Researcher: The target is the invasion protein IalB from Alphaproteobacteria, with this sequence: MTRLIALVLAATTATAAWSQDLIDKGFVHGWNLMVDPALGNGCLIQTVYQDLSVVRLGYDELGNRGYFTVYNQAWGEIEDGKSYPVTFDLDGEKFEATAIGAKQDKIRGATVFFTDREFVHAIAQRNAMTVYGADGRQVMAIDLKGTAKALEYARECQKEQG

The starting design is a 90-residue minibinder: QELLSGFDSDAVKWYRRIFSNQANKDSETARYAFEKIKSIYESGGLSPEAAISILEGILEKMEKKGIKDEELISEIKSLIEKAKEELKAQ

Modelled complex:
């Protein structure tokens, strides 16, 4: 019952469009803690890396899933909504996934969704992540040290959203 | 006199918002934001115009939050002046 109602609301709010601003909840341990009304008030953490990659880890409450998103101004060829096969290397352990192209204020990016939303915490506990595209070329590499502590604030934030 | 277009400023406004929000609590968070922008700019990752806009956003947030770290404010202003001189040299 609740999931069906939430899915209907998500479809209608996504088409309404101008209420897309993230709600800033402050800066914790090197990350901005925020709430995304477009994702059913999903809480997230966001930071910017040296290469201007904007990284988000959080919850999609409408889809009952976790997510990892990266935006980068250099990624002009990523198409919004398109599927891209990627391989994650998390401290030497490899995983295959599908990234979905995304766009924020003309900056292109990609999102990987996790059906088990706790998996975003397992990722955040790693030391490093390297992402490879379908051709085997490295697309990005980021330092994850300390990320798990910041993501726990998103977990607490999410309890407050109901 | 021609105003800057919203096209390039949309991306810069997004980064300005991100970094000014990182400087939202105290001098430590403001310094964190400043050091990230400084490092990116000095490595060639930002145009002088973008760096100026983002750094001014950090100063504005510091003023609004009452952050009185004189040394940090002086460092930020010094980098803004460096970027302005580079912009004039183009």

Where does it sit?

Modeller: Its first two helices lie across the target's strands, around Phe27, Val48, Leu52, Val54, Tyr71 and Ile107, with target loop residues such as Gln50 and Lys106 alongside. Every structure and outcome here is a computed prediction, with no experiment behind it.

Researcher: What comes of changing phenylalanine 7 to valine, tryptophan 14 to phenylalanine and glutamine 22 to arginine?

Modeller: That design underperforms badly in silico and cannot be placed reliably. In the binder's first helix, Trp14 originally rests against the target's Val54, Tyr71, Gln104 and Ile107, and Gln22 against Phe27. Loop residue Phe7 has no stable contact. A smaller ring at 14 may cover less surface, but the mutations cannot be judged separately.

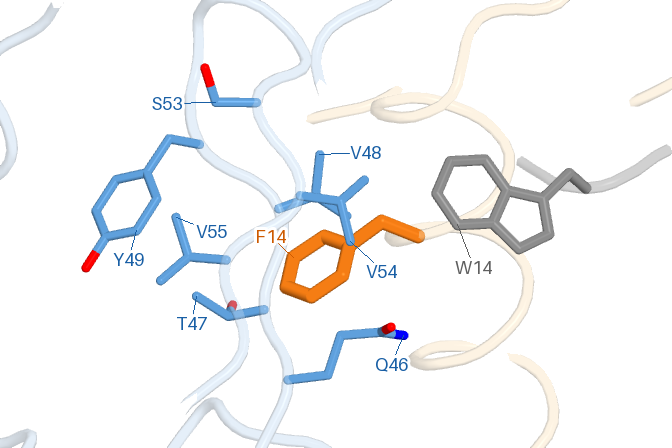
Tryptophan 14 to phenylalanine, overlaid on the earlier pose near target Val48 and Val54, with the old side chain gray, the new one orange and target residues blue. These views use one predicted model apiece and draw its polar contacts as dashes; the text goes by what most predictions agree on, which may be fewer bonds.

Researcher: And asparagine 24 to glutamine?

Modeller: It is far inferior by the score. This binder loop residue only grazes the target's Asp24, yet lengthening it leaves the docking uncertain. So faint a contact does not explain the loss.

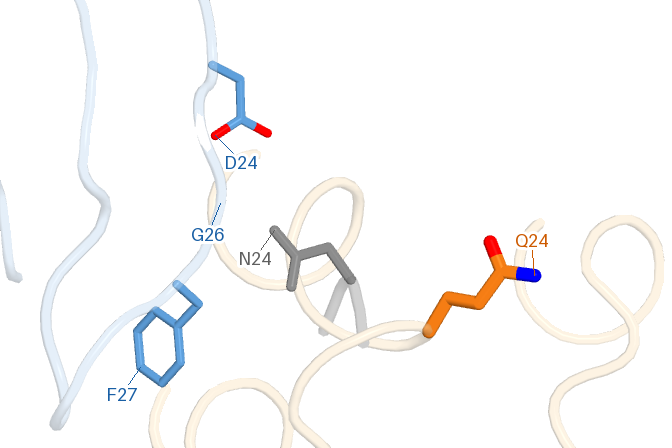
Asparagine 24 to glutamine, overlaid on the earlier pose beside target Asp24, Gly26 and Phe27.

Researcher: How about isoleucine 40 to threonine?

Modeller: It underperforms in silico, with no dependable placement. Ile40, in the binder's second helix, leans on the target's Gln50 and Leu52. Threonine's hydroxyl is probably a poor neighbour for that leucine.

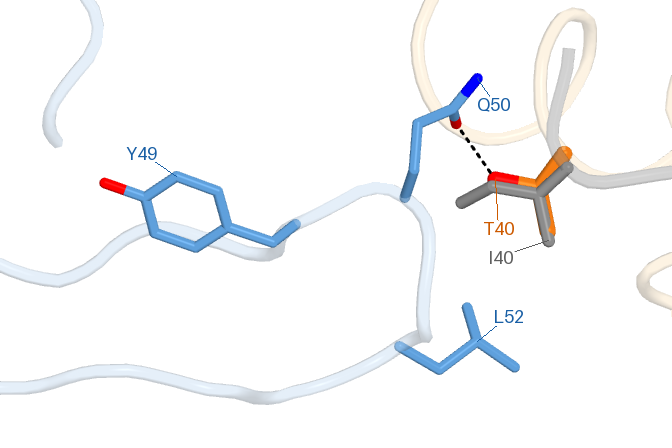
Isoleucine 40 to threonine, near target Tyr49, Gln50 and Leu52.

Researcher: Phenylalanine 19 to isoleucine?

Modeller: By the score it is greatly inferior. Phe19 reaches from the binder's first helix to the target's Val48, and without it the arrangement is unresolved. Isoleucine is hydrophobic too, so the ring's reach or flat shape may be what matters.

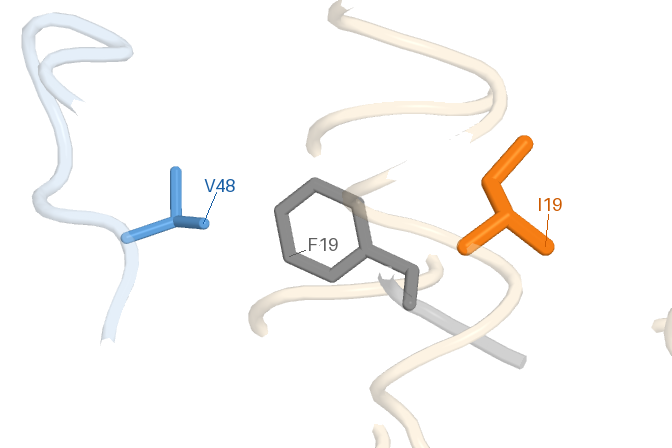
Phenylalanine 19 to isoleucine, beside target Val48.

Researcher: Take tyrosine 15 to tryptophan, tyrosine 32 to phenylalanine and glycine 45 to histidine together.

Modeller: They underperform by a wide margin in silico, and no clear binding mode emerges. In the starting design, Tyr15 hydrogen-bonds to the backbone of target Leu52, Tyr32 lies against target Phe27 and Gly30, and Gly45 brushes Leu52. Added bulk near that leucine or the missing hydroxyls could be responsible.

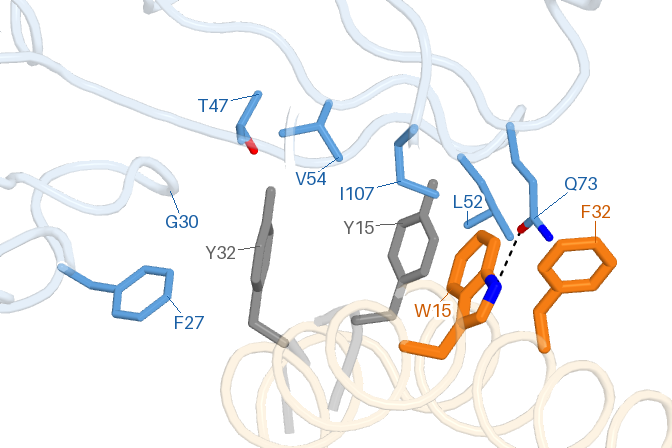
Tyrosine 15 to tryptophan and tyrosine 32 to phenylalanine, among target Phe27, Gly30, Leu52 and Val54.

Researcher: What about aspartate 10 to glutamate, asparagine 21 to lysine and threonine 29 to serine?

Modeller: This design outperforms the start in silico and becomes the running best. In the first helix, Asn21 hardly reaches the target's Asp24 and Asn32, whereas the longer lysine settles against both, its charge perhaps suiting the aspartate. Glu10 still touches target Lys106, but the salt bridge passes to binder Asp8. Ser29 keeps the contact with target Phe27. No mutation can take the credit alone.

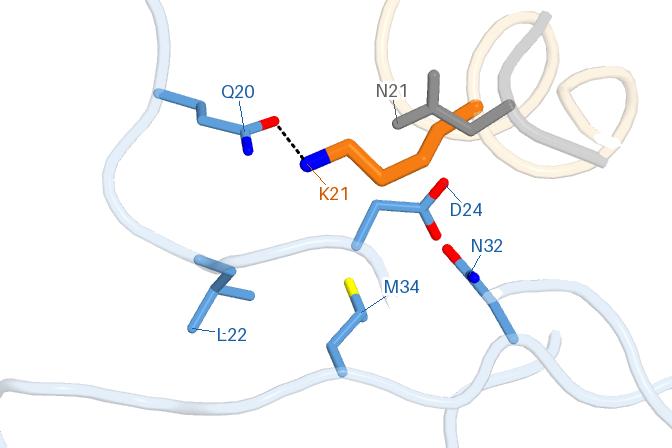
Asparagine 21 to lysine, near target Asp24, Asn32 and Met34.

Researcher: From there, glutamine 22 to asparagine?

Modeller: The result is much inferior by the score, with a doubtful placement. Binder Gln22 rests on the target's Phe27, and the same amide on a shorter stem may fall short.

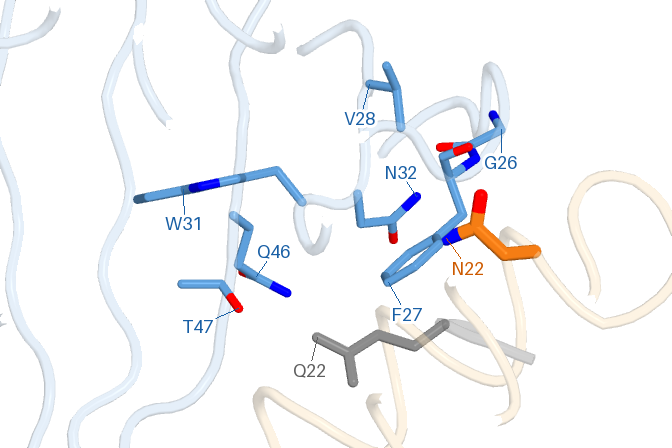
Glutamine 22 to asparagine, overlaid on the earlier pose near target Phe27, Asn32 and Gln46.

Researcher: Suppose we change lysine 36 to isoleucine, serine 39 to asparagine and isoleucine 40 to valine.

Modeller: The combination strongly outperforms the running best in silico and replaces it. All are in the second helix. Lys36 hydrogen-bonds to the target's Thr47 and the backbone of Val48; isoleucine gives that up and nestles against Val48 and Gln50. Asn39 retains a hydrogen bond to target Gln50, while Val40 leaves Gln50 but stays on Leu52. In the first helix, Ile18 gains target Val48 and Phe19 gains Leu52. A better nonpolar fit is a plausible reason, though the contributions are not isolated.

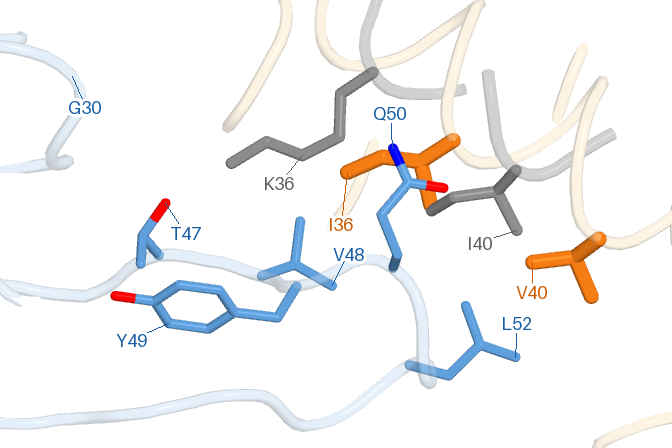
Lysine 36 to isoleucine and isoleucine 40 to valine, along target Val48, Gln50 and Leu52.

Researcher: How do leucine 3 to arginine, phenylalanine 7 to tyrosine and isoleucine 36 to glycine fare?

Modeller: They are far inferior by the score. Gly36 loses the target's Val48 and only skims Gln50 and Leu52. Tyr7 drops the contact Phe7 now makes with target Gln73, which the previously unengaged position 3 just grazes. Glycine removes a side chain and tends to weaken helices, making it a likely but unproven cause.

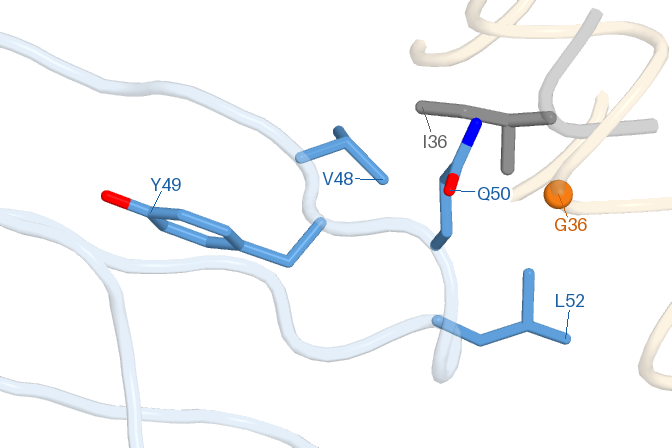
Isoleucine 36 to glycine, beside target Val48, Tyr49, Gln50 and Leu52.

Researcher: Lysine 25 to methionine?

Modeller: In silico it underperforms heavily. Lys25, in the loop between the binder's first two helices, lies on the target's Phe27, while methionine finds no lasting partner. Binder Lys21 and Gln22 also lose hydrogen bonds to target Asn32 and Gly30, respectively. Lysine's charge may favor the aromatic ring or help position the loop.

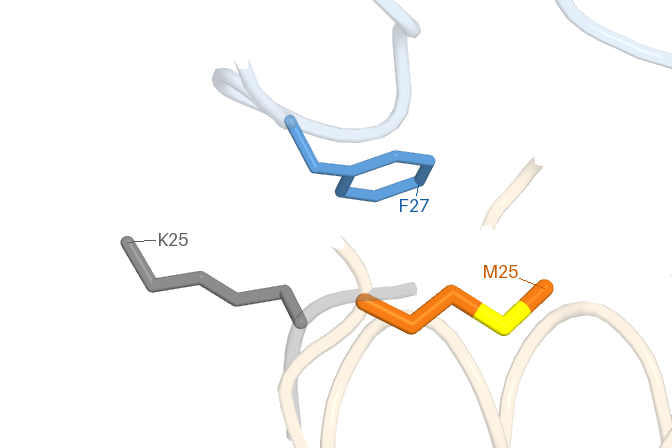
Lysine 25 to methionine, beside target Phe27.

Researcher: And tyrosine 15 to methionine?

Modeller: It is superior by the score and is carried forward. Binder Tyr15 hydrogen-bonds to the backbones of target Leu52 and Gln73, whereas methionine holds no consistent contact in this design. However, binder Phe7 gains target Ala74, and Ala11 and Trp14 gain Gln73. A slimmer, flexible side chain may let its neighbours approach that loop.

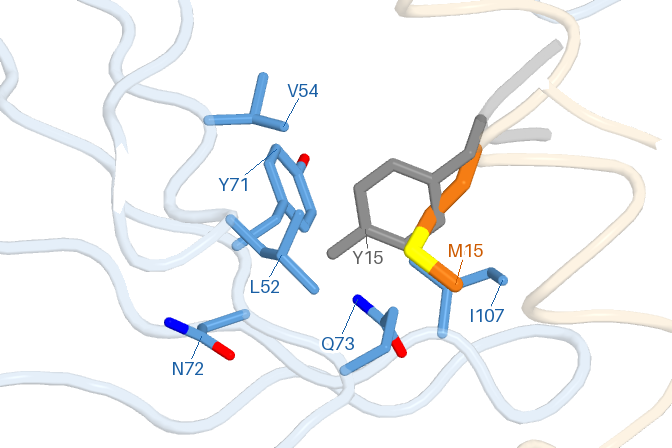
Tyrosine 15 to methionine, near target Leu52, Val54 and Gln73.

Researcher: What happens with phenylalanine 7 to tyrosine, lysine 25 to tyrosine and valine 40 to serine?

Modeller: The design underperforms sharply in silico. Tyr25 stays on the target's Phe27 and adds hydrogen bonds to Asp24, Asn32 and the Gly26 backbone. But Tyr7 loses target Ala74, binder Ala11 and Trp14 leave Gln73, and Ser40 presents a polar group to Leu52. Extra hydrogen bonds do not guarantee a better prediction, and the blame remains unassigned.

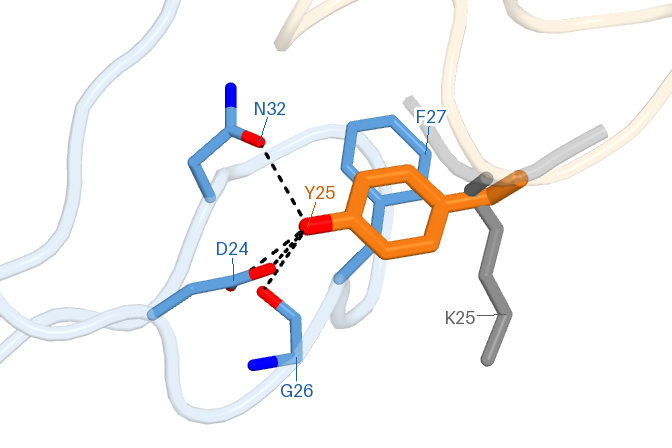
Lysine 25 to tyrosine, near target Asp24, Gly26, Phe27 and Asn32.

Researcher: Isoleucine 18 to methionine?

Modeller: This outperforms the running best in silico and takes its place. Both side chains touch the target's Val54. Further along the binder, Gln22 and Asn24 gain hydrogen bonds to target Asn32, and Asn24 meets Phe27, although Trp14 leaves Gln73. Unbranched methionine may let the first helix seat more comfortably.

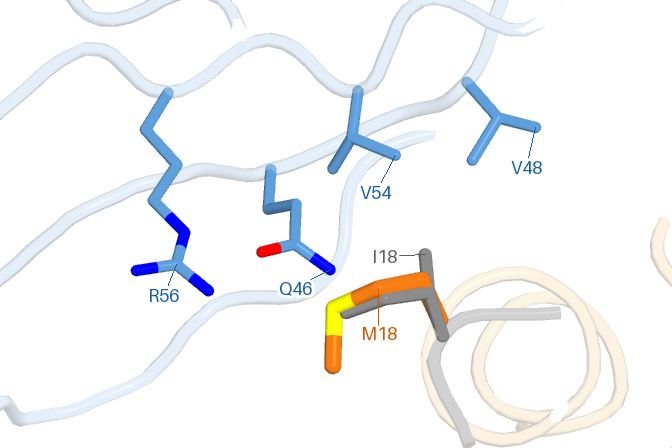
Isoleucine 18 to methionine, among target Gln46, Val48, Val54 and Arg56.

Researcher: Consider phenylalanine 7 to tyrosine, tryptophan 14 to leucine and methionine 18 to valine.

Modeller: By the score, that design is inferior by a long way. Tyr7 keeps the target's Gln73 but loses Leu52 and Ala74. Leu14 keeps Ile107 but loses Val54 and Tyr71. Val18 stays on Val54 and adds Val48, and both Leu14 and Val18 meet the target's Trp18. These smaller side chains may underfill the hydrophobic patch.

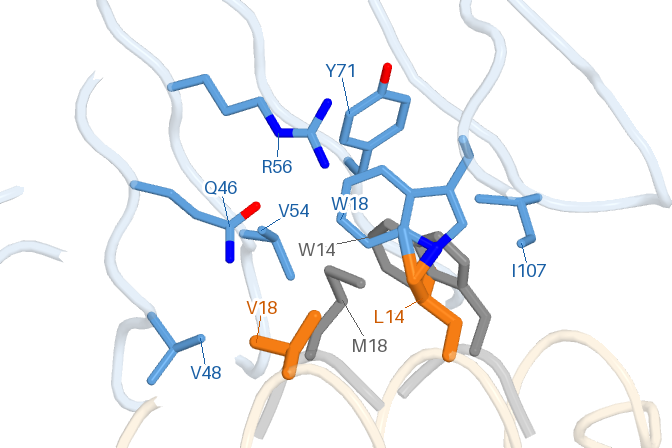
Tryptophan 14 to leucine and methionine 18 to valine, near target Trp18, Val54, Tyr71 and Ile107.

Researcher: And tryptophan 14 to leucine alone?

Modeller: It too underperforms severely in silico, leaving the binder without a credible position. This mutation is therefore enough to cause a large loss. Tryptophan's broad ring spans the target's Val54, Tyr71 and Ile107, which leucine presumably cannot do.

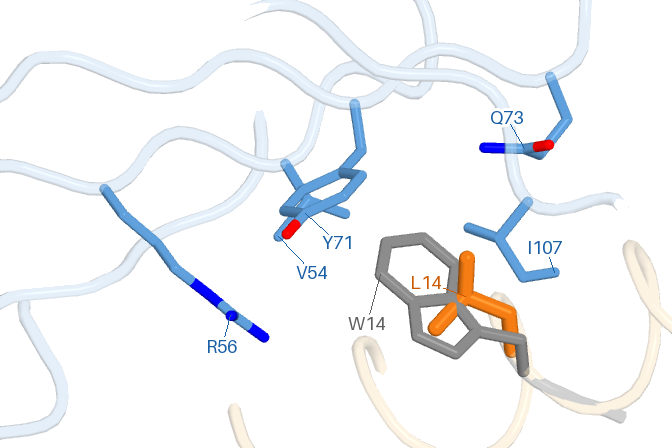
Tryptophan 14 to leucine, overlaid on the earlier pose near target Val54, Tyr71 and Ile107.

Researcher: What of glutamine 22 to tyrosine, asparagine 24 to serine and serine 29 to valine?

Modeller: They are markedly inferior by the score, and the docking becomes ambiguous. In the running best, all the replaced residues touch the target's Phe27, Gln22 and Asn24 hydrogen-bond to its Asn32, and Asn24 also bonds to its Asp24. Losing the amides probably disrupts that network, although valine may contribute.

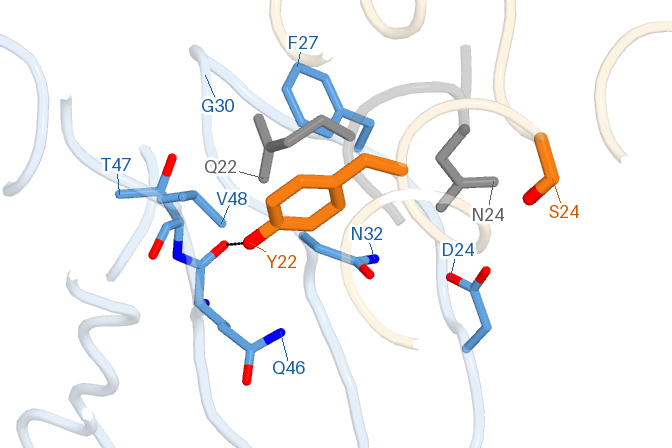
Glutamine 22 to tyrosine and asparagine 24 to serine, near target Asp24, Phe27 and Asn32.

Researcher: Which design comes out best overall?

Modeller: The one carrying Glu10, Met15, Met18, Lys21, Ser29, Ile36, Asn39 and Val40. It is far superior to the start by the score, with a confidently predicted interface: QELLSGFDSEAVKWMRRMFSKQANKDSESARYAFEIIKNVYESGGLSPEAAISILEGILEKMEKKGIKDEELISEIKSLIEKAKEELKAQ

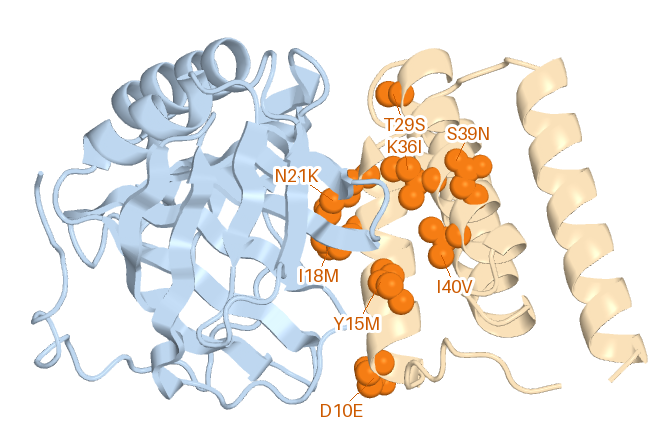
The whole final complex, with the target pale blue, the binder pale orange and side chains that differ from the start as orange spheres.

Researcher: So what does this target want from a binder?

Modeller: The predictions favor a hydrophobic centre: Trp14 across the target's Val54, Tyr71 and Ile107, flexible Met18 on Val54, and aromatic Phe19 on Val48 and Leu52. Nonpolar Ile36 and Val40 extend that cover, though they are only seen to help within a group. Near target Gln73, methionine is preferred to tyrosine at binder position 15, with Phe7 close by.

Around the target's Asp24, Phe27 and Asn32, the predictions favor binder lysines at 21 and 25 and amides of particular lengths, Gln22 and Asn24.

They argue against shrinking binder position 14, replacing the ring at 19, resizing those amides or putting a small polar residue at 40. Tyrosine at 7 and glycine at 36 also look unpromising, though both appear only alongside other mutations.